The target was a YqaH family protein from Bacillus: MNLDKFLKNDREKAEELLKATHALVIESMLKAWIDKDYTACVKHAALIISHCQDLKRMETCKALQETLDALSEKEISRLGRGDLNQIK

The starting antibody Fv, numbered sequentially along each chain, was: VH: QVQLVQSGAEVRKPGASVTVSCKTSGYTFTGSNIVWVRQAPGQGLEWMGVIIPLVGVSYFAQKFKGRVTLTRDTSTSTVFMELSSLRSDDTAIYYCARKDYYFKDGQWISYIDFWGQGTLVTVSS VL: DIVMTQSPLSLPVTPGEAASISCRSSQSLLLFGGPTLLDWYLQKPGQSPQLLIYLVSNRFTGVPHRFSGSGSGTEFTLKISRVEAEDVGVYYCMQSLYSYTFGQGTKVEIK

Here is the predicted structure of the unmutated complex.
């Protein structure tokens, strides 16, 4: 499973959500749809949306951390050259 | 080491209910599903239902709708199967098994890889 | 529900010979745009079922290479290239597209 989109501390939860969301789609939502059980469809869709929002937030956290790491690396490089001028 | 350990054999009269437990260990309980399969004496395998432990959602074979209930207790990593309104033809070995899902090479892979030891439920009239 | 039909239901074999088990589904097992959801299980005498082949042709971990699966659409085959004594038991195909169903089972015995 490709978990590189997530911070290391998020990977266990992200994997759990990915697996549960896939099962909700294939095992529960598809069956509810075939059975025309629209009440169940609404309940399953709400859970799927909630899980996808959590996954999206985790991806955003990873992307933000990568940006912060790159900015910190650039600042450290500048200071290592003895340059006291501010970088902005 | 993944293990599914089931509760012991049960004897019931027709019309009663039975609960079989399935305690899991060696993996993240909420990261996989639990399916239930039964086997009557001298007969083949028959799927009963599946539970998604993370959310407690269950889905059943049509034959068992209204008679089977699947629940879980995440604090003990245990799934429970209750079968009600028992009949003599419900005499069977009942198995729990883990269904896992993996995303690999652009595709979802799924399979049932670990099985409990089975629980004999005898319904005598 | 999707009906799974196996043949033969009984298969006596001489050790070292090949065995072939067929499985037919009442409808295609292809998940829309994805895999074909057909698995094979072995139940040895007195044991719980064990996974052999998943998604038509993939051997599960630790399954000997003498086991192979093939097929597509509605017709599937499990082959054992050289049957050994430890291969005795009942073989089941199973579909998991929805409402999981097993074939009737094929009892493999040494004669």
């Amino acid at each position: 499973m490709n978990l590189d989109k997530f911070l290391k501390n998020d990977r266990e939860k992200a994997e759990e959500l990915l697996k549960a969301t896939h099962a909700l789609v294939i095992e529960s939502m598809l069956k509810a749809w075939i059975d025309k059980d629209y009440t169940a469809c609404v309940k399953h869709a709400a859970l799927i949306i909630s899980h996808c929002q959590d996954l999206k937030r985790m991806e955003t956290c990873k992307a933000l951390q990568e940006t912060l790491d790159a900015l910190s690396e650039k600042e450290i490089s500048r200071l290592g050259r003895g340059d006291l001028n501010q970088i902005k | 080491q993944v293990q599914l350990v089931q509760s012991g054999a049960e004897v019931r009269k027709p019309g009663a209910s039975v609960t079989v437990s399935c305690k899991t260990s060696g993996y993240t309980f909420t990261g996989s599903n639990i399916v239930w399969v039964r086997q009557a004496p001298g007969q083949g395998l028959e799927w009963m239902g599946v539970i998604i432990p993370l959310v407690g959602v269950s889905y059943f074979a049509q034959k068992f709708k209204g008679r089977v209930t699947l629940t879980r207790d995440t604090s003990t990593s245990t799934v429970f199967m209750e079968l009600s309104s028992l009949r003599s033809d419900d005499t069977a070995i009942y198995y729990c098994a883990r269904k896992d899902y993996y995303f690999k090479d652009g595709q979802w892979i799924s399979y049932i890889d670990f099985w409990g030891q089975g629980t004999l439920v005898t319904v005598s009239s | 529900d999707i009906v799974m039909t196996q043949s033969p239901l009984s298969l006596p074999v001489t050790p070292g010979e090949a065995a072939s088990i067929s499985c037919r589904s009442s409808q295609s097992l292809l998940l829309f745009g994805g895999p074909t959801l057909l698995d094979w299980y072995l139940q040895k005498p007195g044991q719980s079922p064990q996974l052999l082949i998943y998604l038509v042709s993939n051997r599960f971990t630790g399954v000997p290479h003498r086991f192979s699966g093939s097929g597509s659409g509605t017709e599937f085959t499990l082959k054992i290239s050289r049957v050994e004594a430890e291969d005795v038991g009942v073989y089941y195909c199973m579909q998991s597209l929805y409402s999981y169903t097993f074939g009737q089972g094929t009892k493999v015995e040494i004669k």

All structures and changes in binding described here were computed by a model, not measured.

## Design 1: Two tyrosines

Set against the starting antibody, VH Y102E + VL Y98D was predicted to bind about equally well. VH Y102 in CDR-H3 had only grazed target K19, while VL Y98 in CDR-L3 had rested on target I34. The variant could not be placed reliably, so contacts offered no explanation, and neither swap was kept.

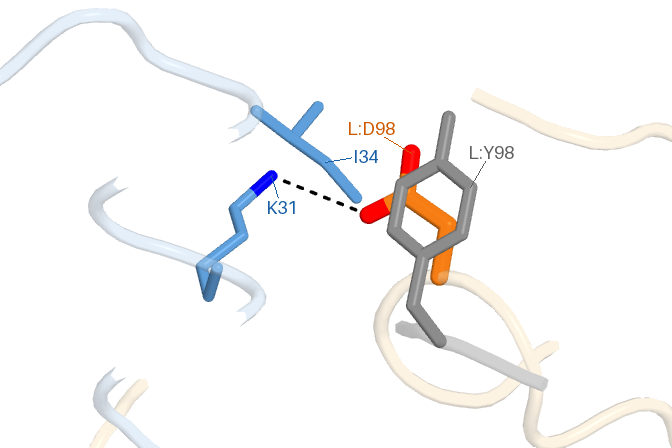
VL Y98D near target K31 and I34, with the old side chain gray, the new one orange and target residues blue. Only one of the repeated predictions is pictured each time, with dashes for its possible hydrogen bonds; the discussion ignores those that don't recur across predictions.

## Design 2: VH 28 and 104

VH T28N + K104G gave a better predicted binder than the start. In CDR-H1, threonine had scarcely reached target E16, whereas asparagine, whose amide suits a carboxylate, lay against it and formed a hydrogen bond. VH 104 in CDR-H3 had no stable target contact before or after. This comparison could not divide the credit, and both swaps were carried forward.

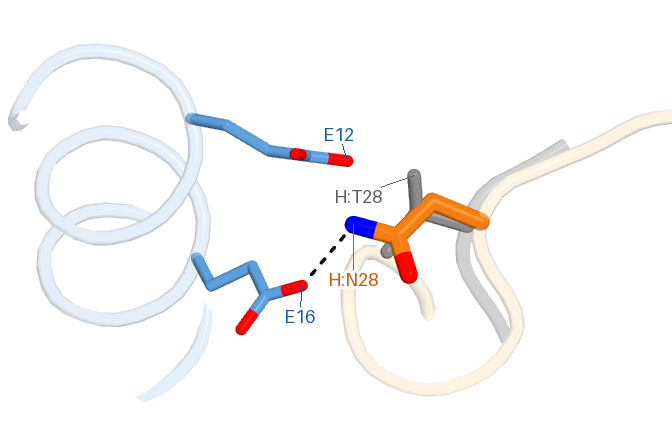
VH T28N beside target E12 and E16.

## Design 3: Proline in CDR-H3

The computed verdict on VH Y101P was strongly detrimental, and the swap was dropped. The tyrosine had lain along the target helix at K19, H22, A23 and E27, hydrogen-bonding to E27. No dependable pose emerged for the variant, but proline lacks the aromatic ring and hydroxyl and restricts the backbone, any of which could have contributed.

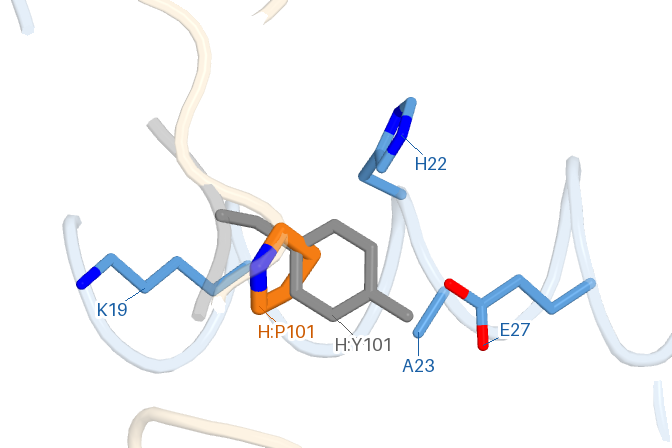
VH Y101P with target K19, H22, A23 and E27.

## Design 4: VH 101 and VL 31

With VH Y101H + VL L31F, predicted affinity sank below that of the best design so far. Histidine retained a ring, but probably one too short to reproduce tyrosine's packing and bond to target E27. VL L31 in CDR-L1 had only brushed target I26. The new pose was uncertain, neither swap was isolated, and both were discarded.

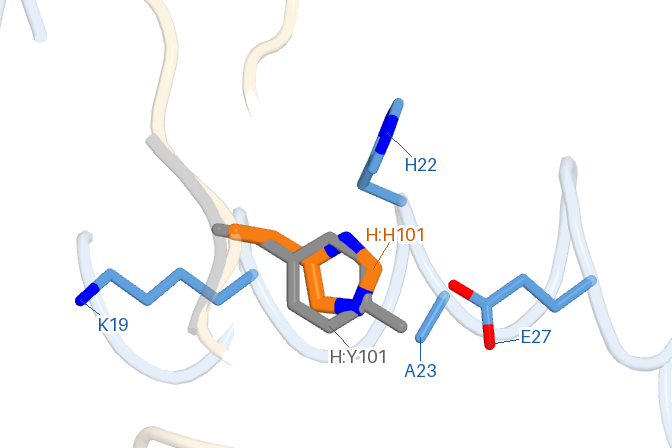
VH Y101H with target K19, H22, A23 and E27.

## Design 5: VH 108 and VL 99

Compared with the best design so far, VH W108Y + VL S99R had far inferior modelled binding and was rejected. The CDR-H3 tryptophan had covered target M1, L18, K19 and H22, hydrogen-bonding to the last, while VL S99 had lightly touched target K31. A smaller ring and a positive charge near lysine were both plausible liabilities, though no reliable pose confirmed either.

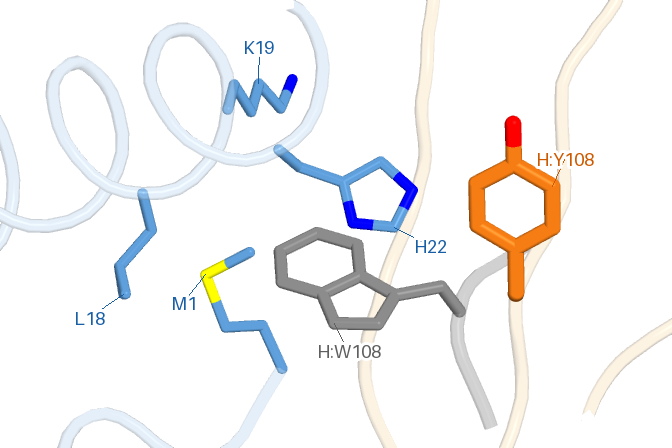
VH W108Y among target M1, L18, K19 and H22.

## Design 6: VH 33 and 55

VH N33T + V55E produced a far better predicted binder and became the best design so far. VH 33 in CDR-H1 merely skimmed target A23 with either side chain. In CDR-H2, glutamate preserved valine's contact with target L47 and added packing and a hydrogen bond to target H51. That was the more visible change, but a paired swap could not show which mattered.

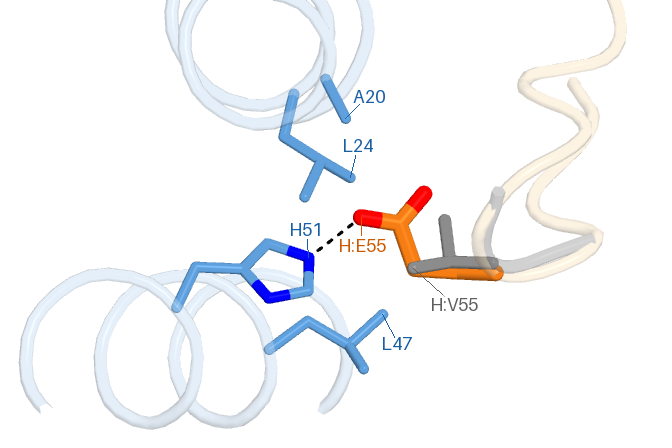
VH V55E near target A20, L24, L47 and H51.

## Design 7: VH 28 and 108

The model judged VH N28T + W108Y detrimental, and neither was retained. Threonine lost the hydrogen bond to target E16. Tyrosine held only target H22, giving up the tryptophan's contacts with M1, L18 and K19, which suggested that a single ring was too small for this patch.

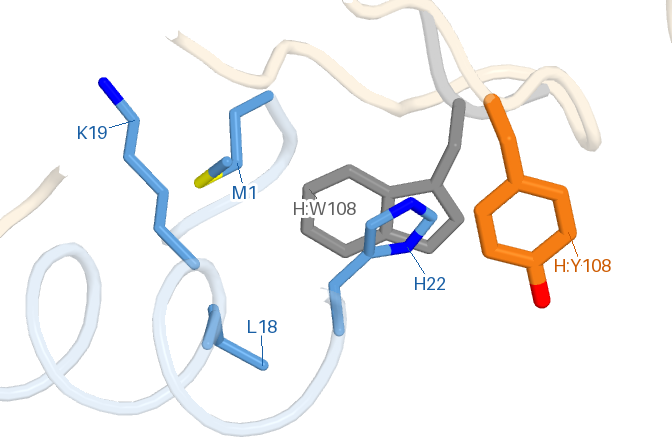
VH W108Y with target M1, L18, K19 and H22.

## Design 8: VH 28 alone

With VH N28T alone, predicted affinity stayed about level, and asparagine remained in place. Threonine leaned on target E16 without the hydrogen bond, so that bond appeared dispensable. This pointed to VH W108Y as the liability in design 7, and hinted that VH K104G had mattered in design 2.

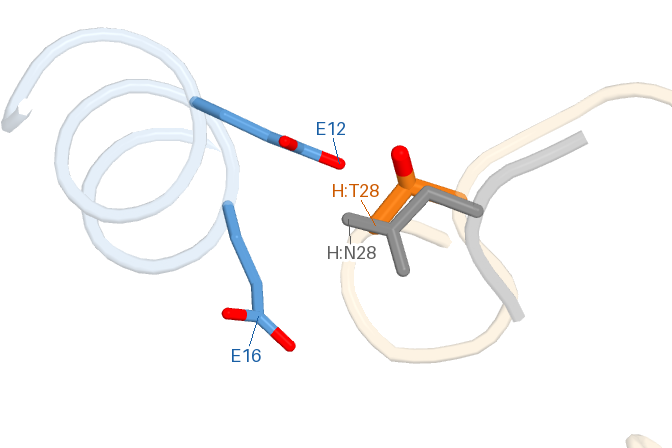
VH N28T beside target E12 and E16.

## Design 9: Proline in CDR-H2

Against the best design so far, VH L54P showed inferior predicted binding and was set aside. Leucine had nestled against target E16, L17 and A20; proline met target H51 instead. Nearby, VH I52 lost its packing with target L24, and VH E55 with target H51. Proline probably both shortened the nonpolar reach and disturbed the loop.

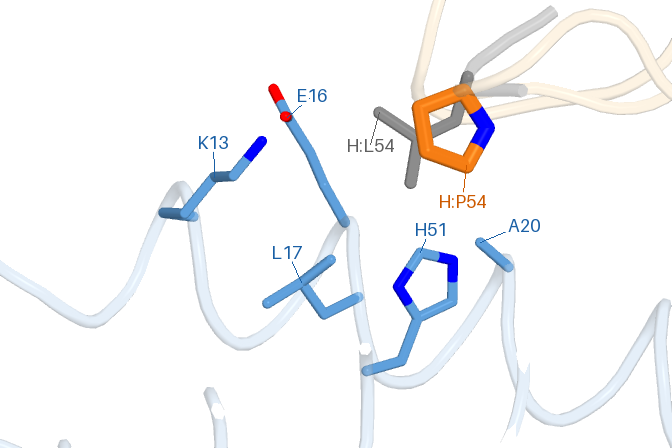
VH L54P with target K13, E16, L17, A20 and H51.

## Design 10: Leucine in CDR-H1

VH G31L made a poorer predicted binder and was not kept. Glycine had sat just within reach of target E16 and K19, while leucine pressed against both and E15. The added contact did not help, perhaps because a bulky hydrophobic group crowded charged side chains that favor water.

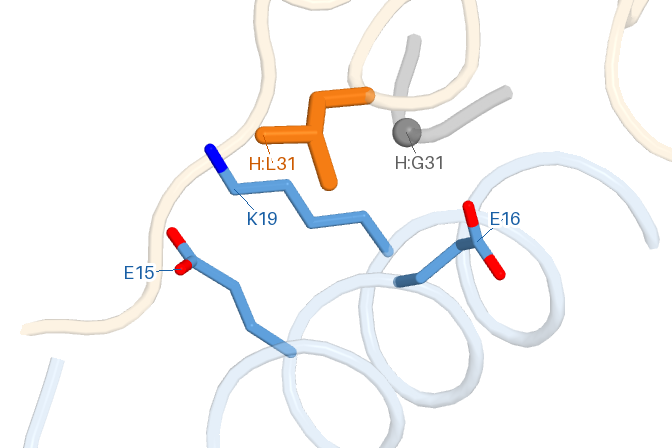
VH G31L beside target E15, E16 and K19.

## Design 11: VH 99

For VH K99N, the computed effect was severely detrimental, so the CDR-H3 lysine stayed. Its salt bridge to target E27 became a hydrogen bond from a neutral amide. VH Y59 also lost its hold on target E27 and S28, and new contacts with target D35 did not compensate. Target E27 appeared to need a positive partner.

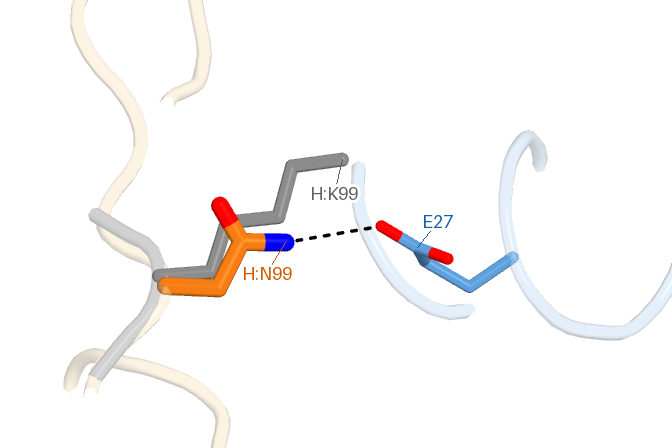
VH K99N facing target E27.

## Design 12: VH 55 alone

With VH E55V, predicted affinity rose above the best design so far, and the swap was carried forward. Restoring valine kept the contact with target L47 but surrendered those with H51, while VL F32 gained packing against target L30. A nonpolar side chain probably suited the target leucine better than a carboxylate did.

This design differed from design 2 only by VH N33T, so the large gain in design 6 was attributable to that swap. Its faint contact with target A23 did not explain why.

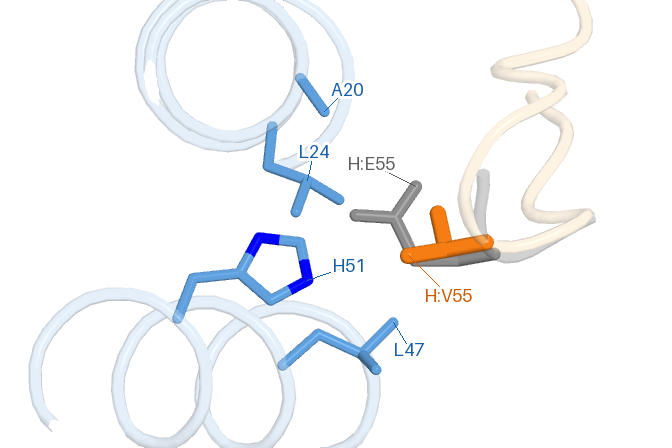
VH E55V near target A20, L24, L47 and H51.

## Design 13: VL 98 alone

Set beside the best design so far, VL Y98D was inferior in modelled binding and was dropped. Tyrosine had covered target L30 and I34; aspartate instead formed a salt bridge with target K31, which lost its packing against VH W47. An ion pair apparently could not replace that hydrophobic cover. The same swap had appeared in the neutral design 1, but with a partner and in another background.

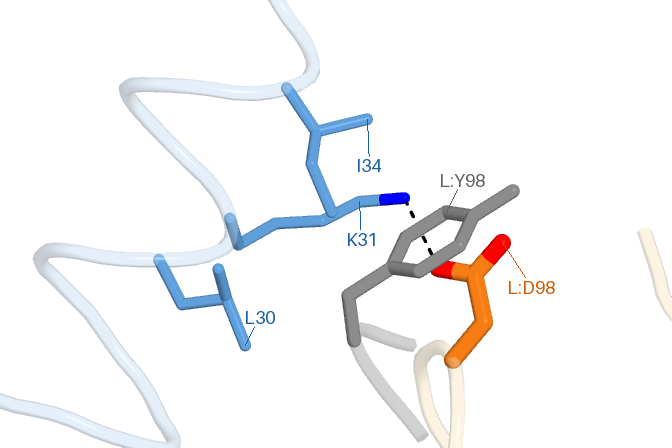
VL Y98D with target L30, K31 and I34.

## Design 14: VH 52 and 59

VH I52V + Y59F yielded a weaker predicted binder, and both were discarded. Isoleucine had fitted against target A20, A23 and L24, whereas valine hardly reached the two alanines. Phenylalanine preserved tyrosine's packing on target E27, S28 and K31 but lacked the hydroxyl that bonded to E27. Either trimming could have caused the decline.

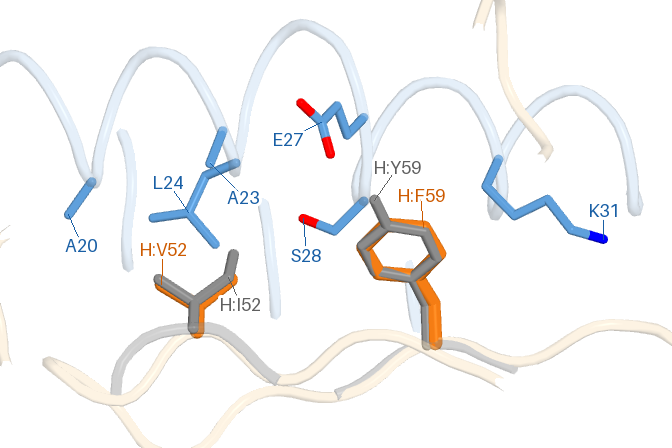
VH I52V + Y59F with target A20, A23, L24, E27, S28 and K31.

## Design 15: VH 28 revisited

VH N28T, now alongside VH V55, was computed to be inconsequential. As in design 8, packing against target E16 replaced the hydrogen bond and seemed to serve about as well. Asparagine was retained.

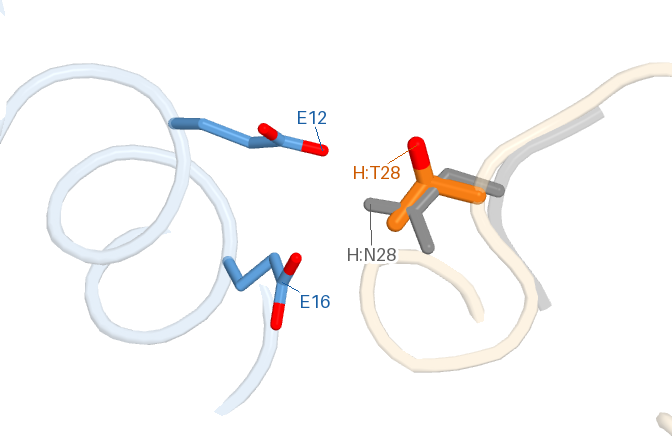
VH N28T near target E12 and E16.

## Design 16: Tyrosine in CDR-H2

With VH V57Y, predicted affinity fell far below the best design so far, and valine stayed. It had made only glancing contact with target L24, K43, H44 and L47. Tyrosine engaged target S28, K31, A32, A40 and H44, but the antibody shifted, breaking the bond from VH T30 to target E16 and the packing of VH W47 on target K31 and VH I52 on target A20. The ring was probably too large for the original arrangement.

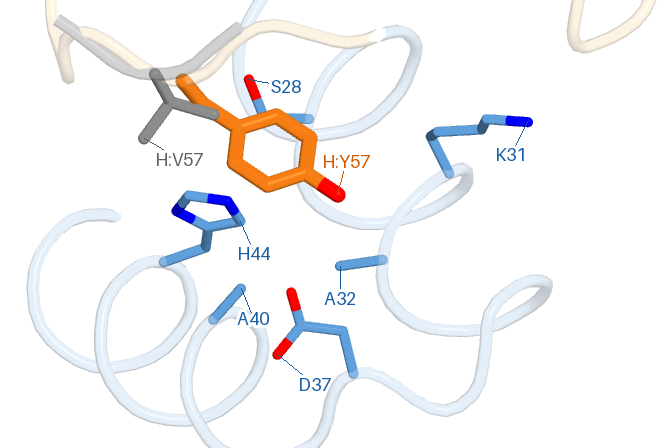
VH V57Y, with the old binder laid onto the new pose, near target S28, K31, A32, D37, A40 and H44.

## What the predictions favored

Design 12 was the best overall, carrying VH T28N + N33T + K104G. It was predicted to bind far better than the start, with moderate confidence in its interface.

Its sequence was: VH: QVQLVQSGAEVRKPGASVTVSCKTSGYNFTGSTIVWVRQAPGQGLEWMGVIIPLVGVSYFAQKFKGRVTLTRDTSTSTVFMELSSLRSDDTAIYYCARKDYYFGDGQWISYIDFWGQGTLVTVSS VL: DIVMTQSPLSLPVTPGEAASISCRSSQSLLLFGGPTLLDWYLQKPGQSPQLLIYLVSNRFTGVPHRFSGSGSGTEFTLKISRVEAEDVGVYYCMQSLYSYTFGQGTKVEIK

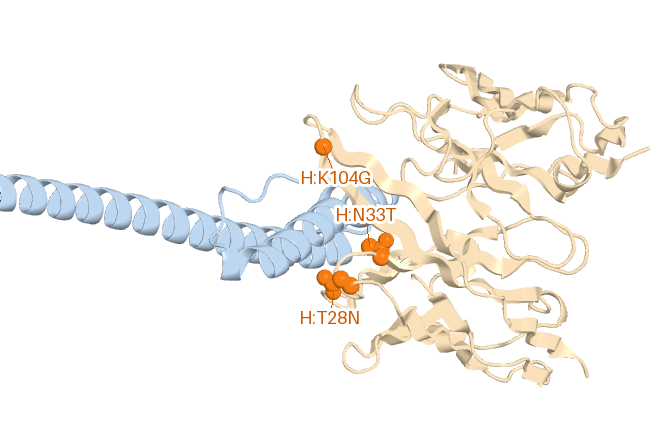
The final complex, with the target pale blue, the binder pale orange and side chains that differ from the start as orange spheres.

The predictions favored a positive charge and hydrogen-bonding aromatics around target E27, supplied by VH K99, Y101 and Y59. They also favored broad rings on either side: VH W108 over target M1, L18, K19 and H22, and VL Y98 over target L30 and I34. Aliphatic side chains at VH I52, L54 and V55 suited the nonpolar surface of target L17, A20, L24 and L47, although VH I52 and Y59 were tested only together. Threonine was preferred to asparagine at VH 33 despite little direct contact, while VH 28 accepted either.

The predictions argued against proline at VH 54 or 101, bulk at VH 31 or 57, a smaller ring at VH 108, loss of the charge at VH 99, and acids in place of hydrophobic contact at VH 55 or VL 98.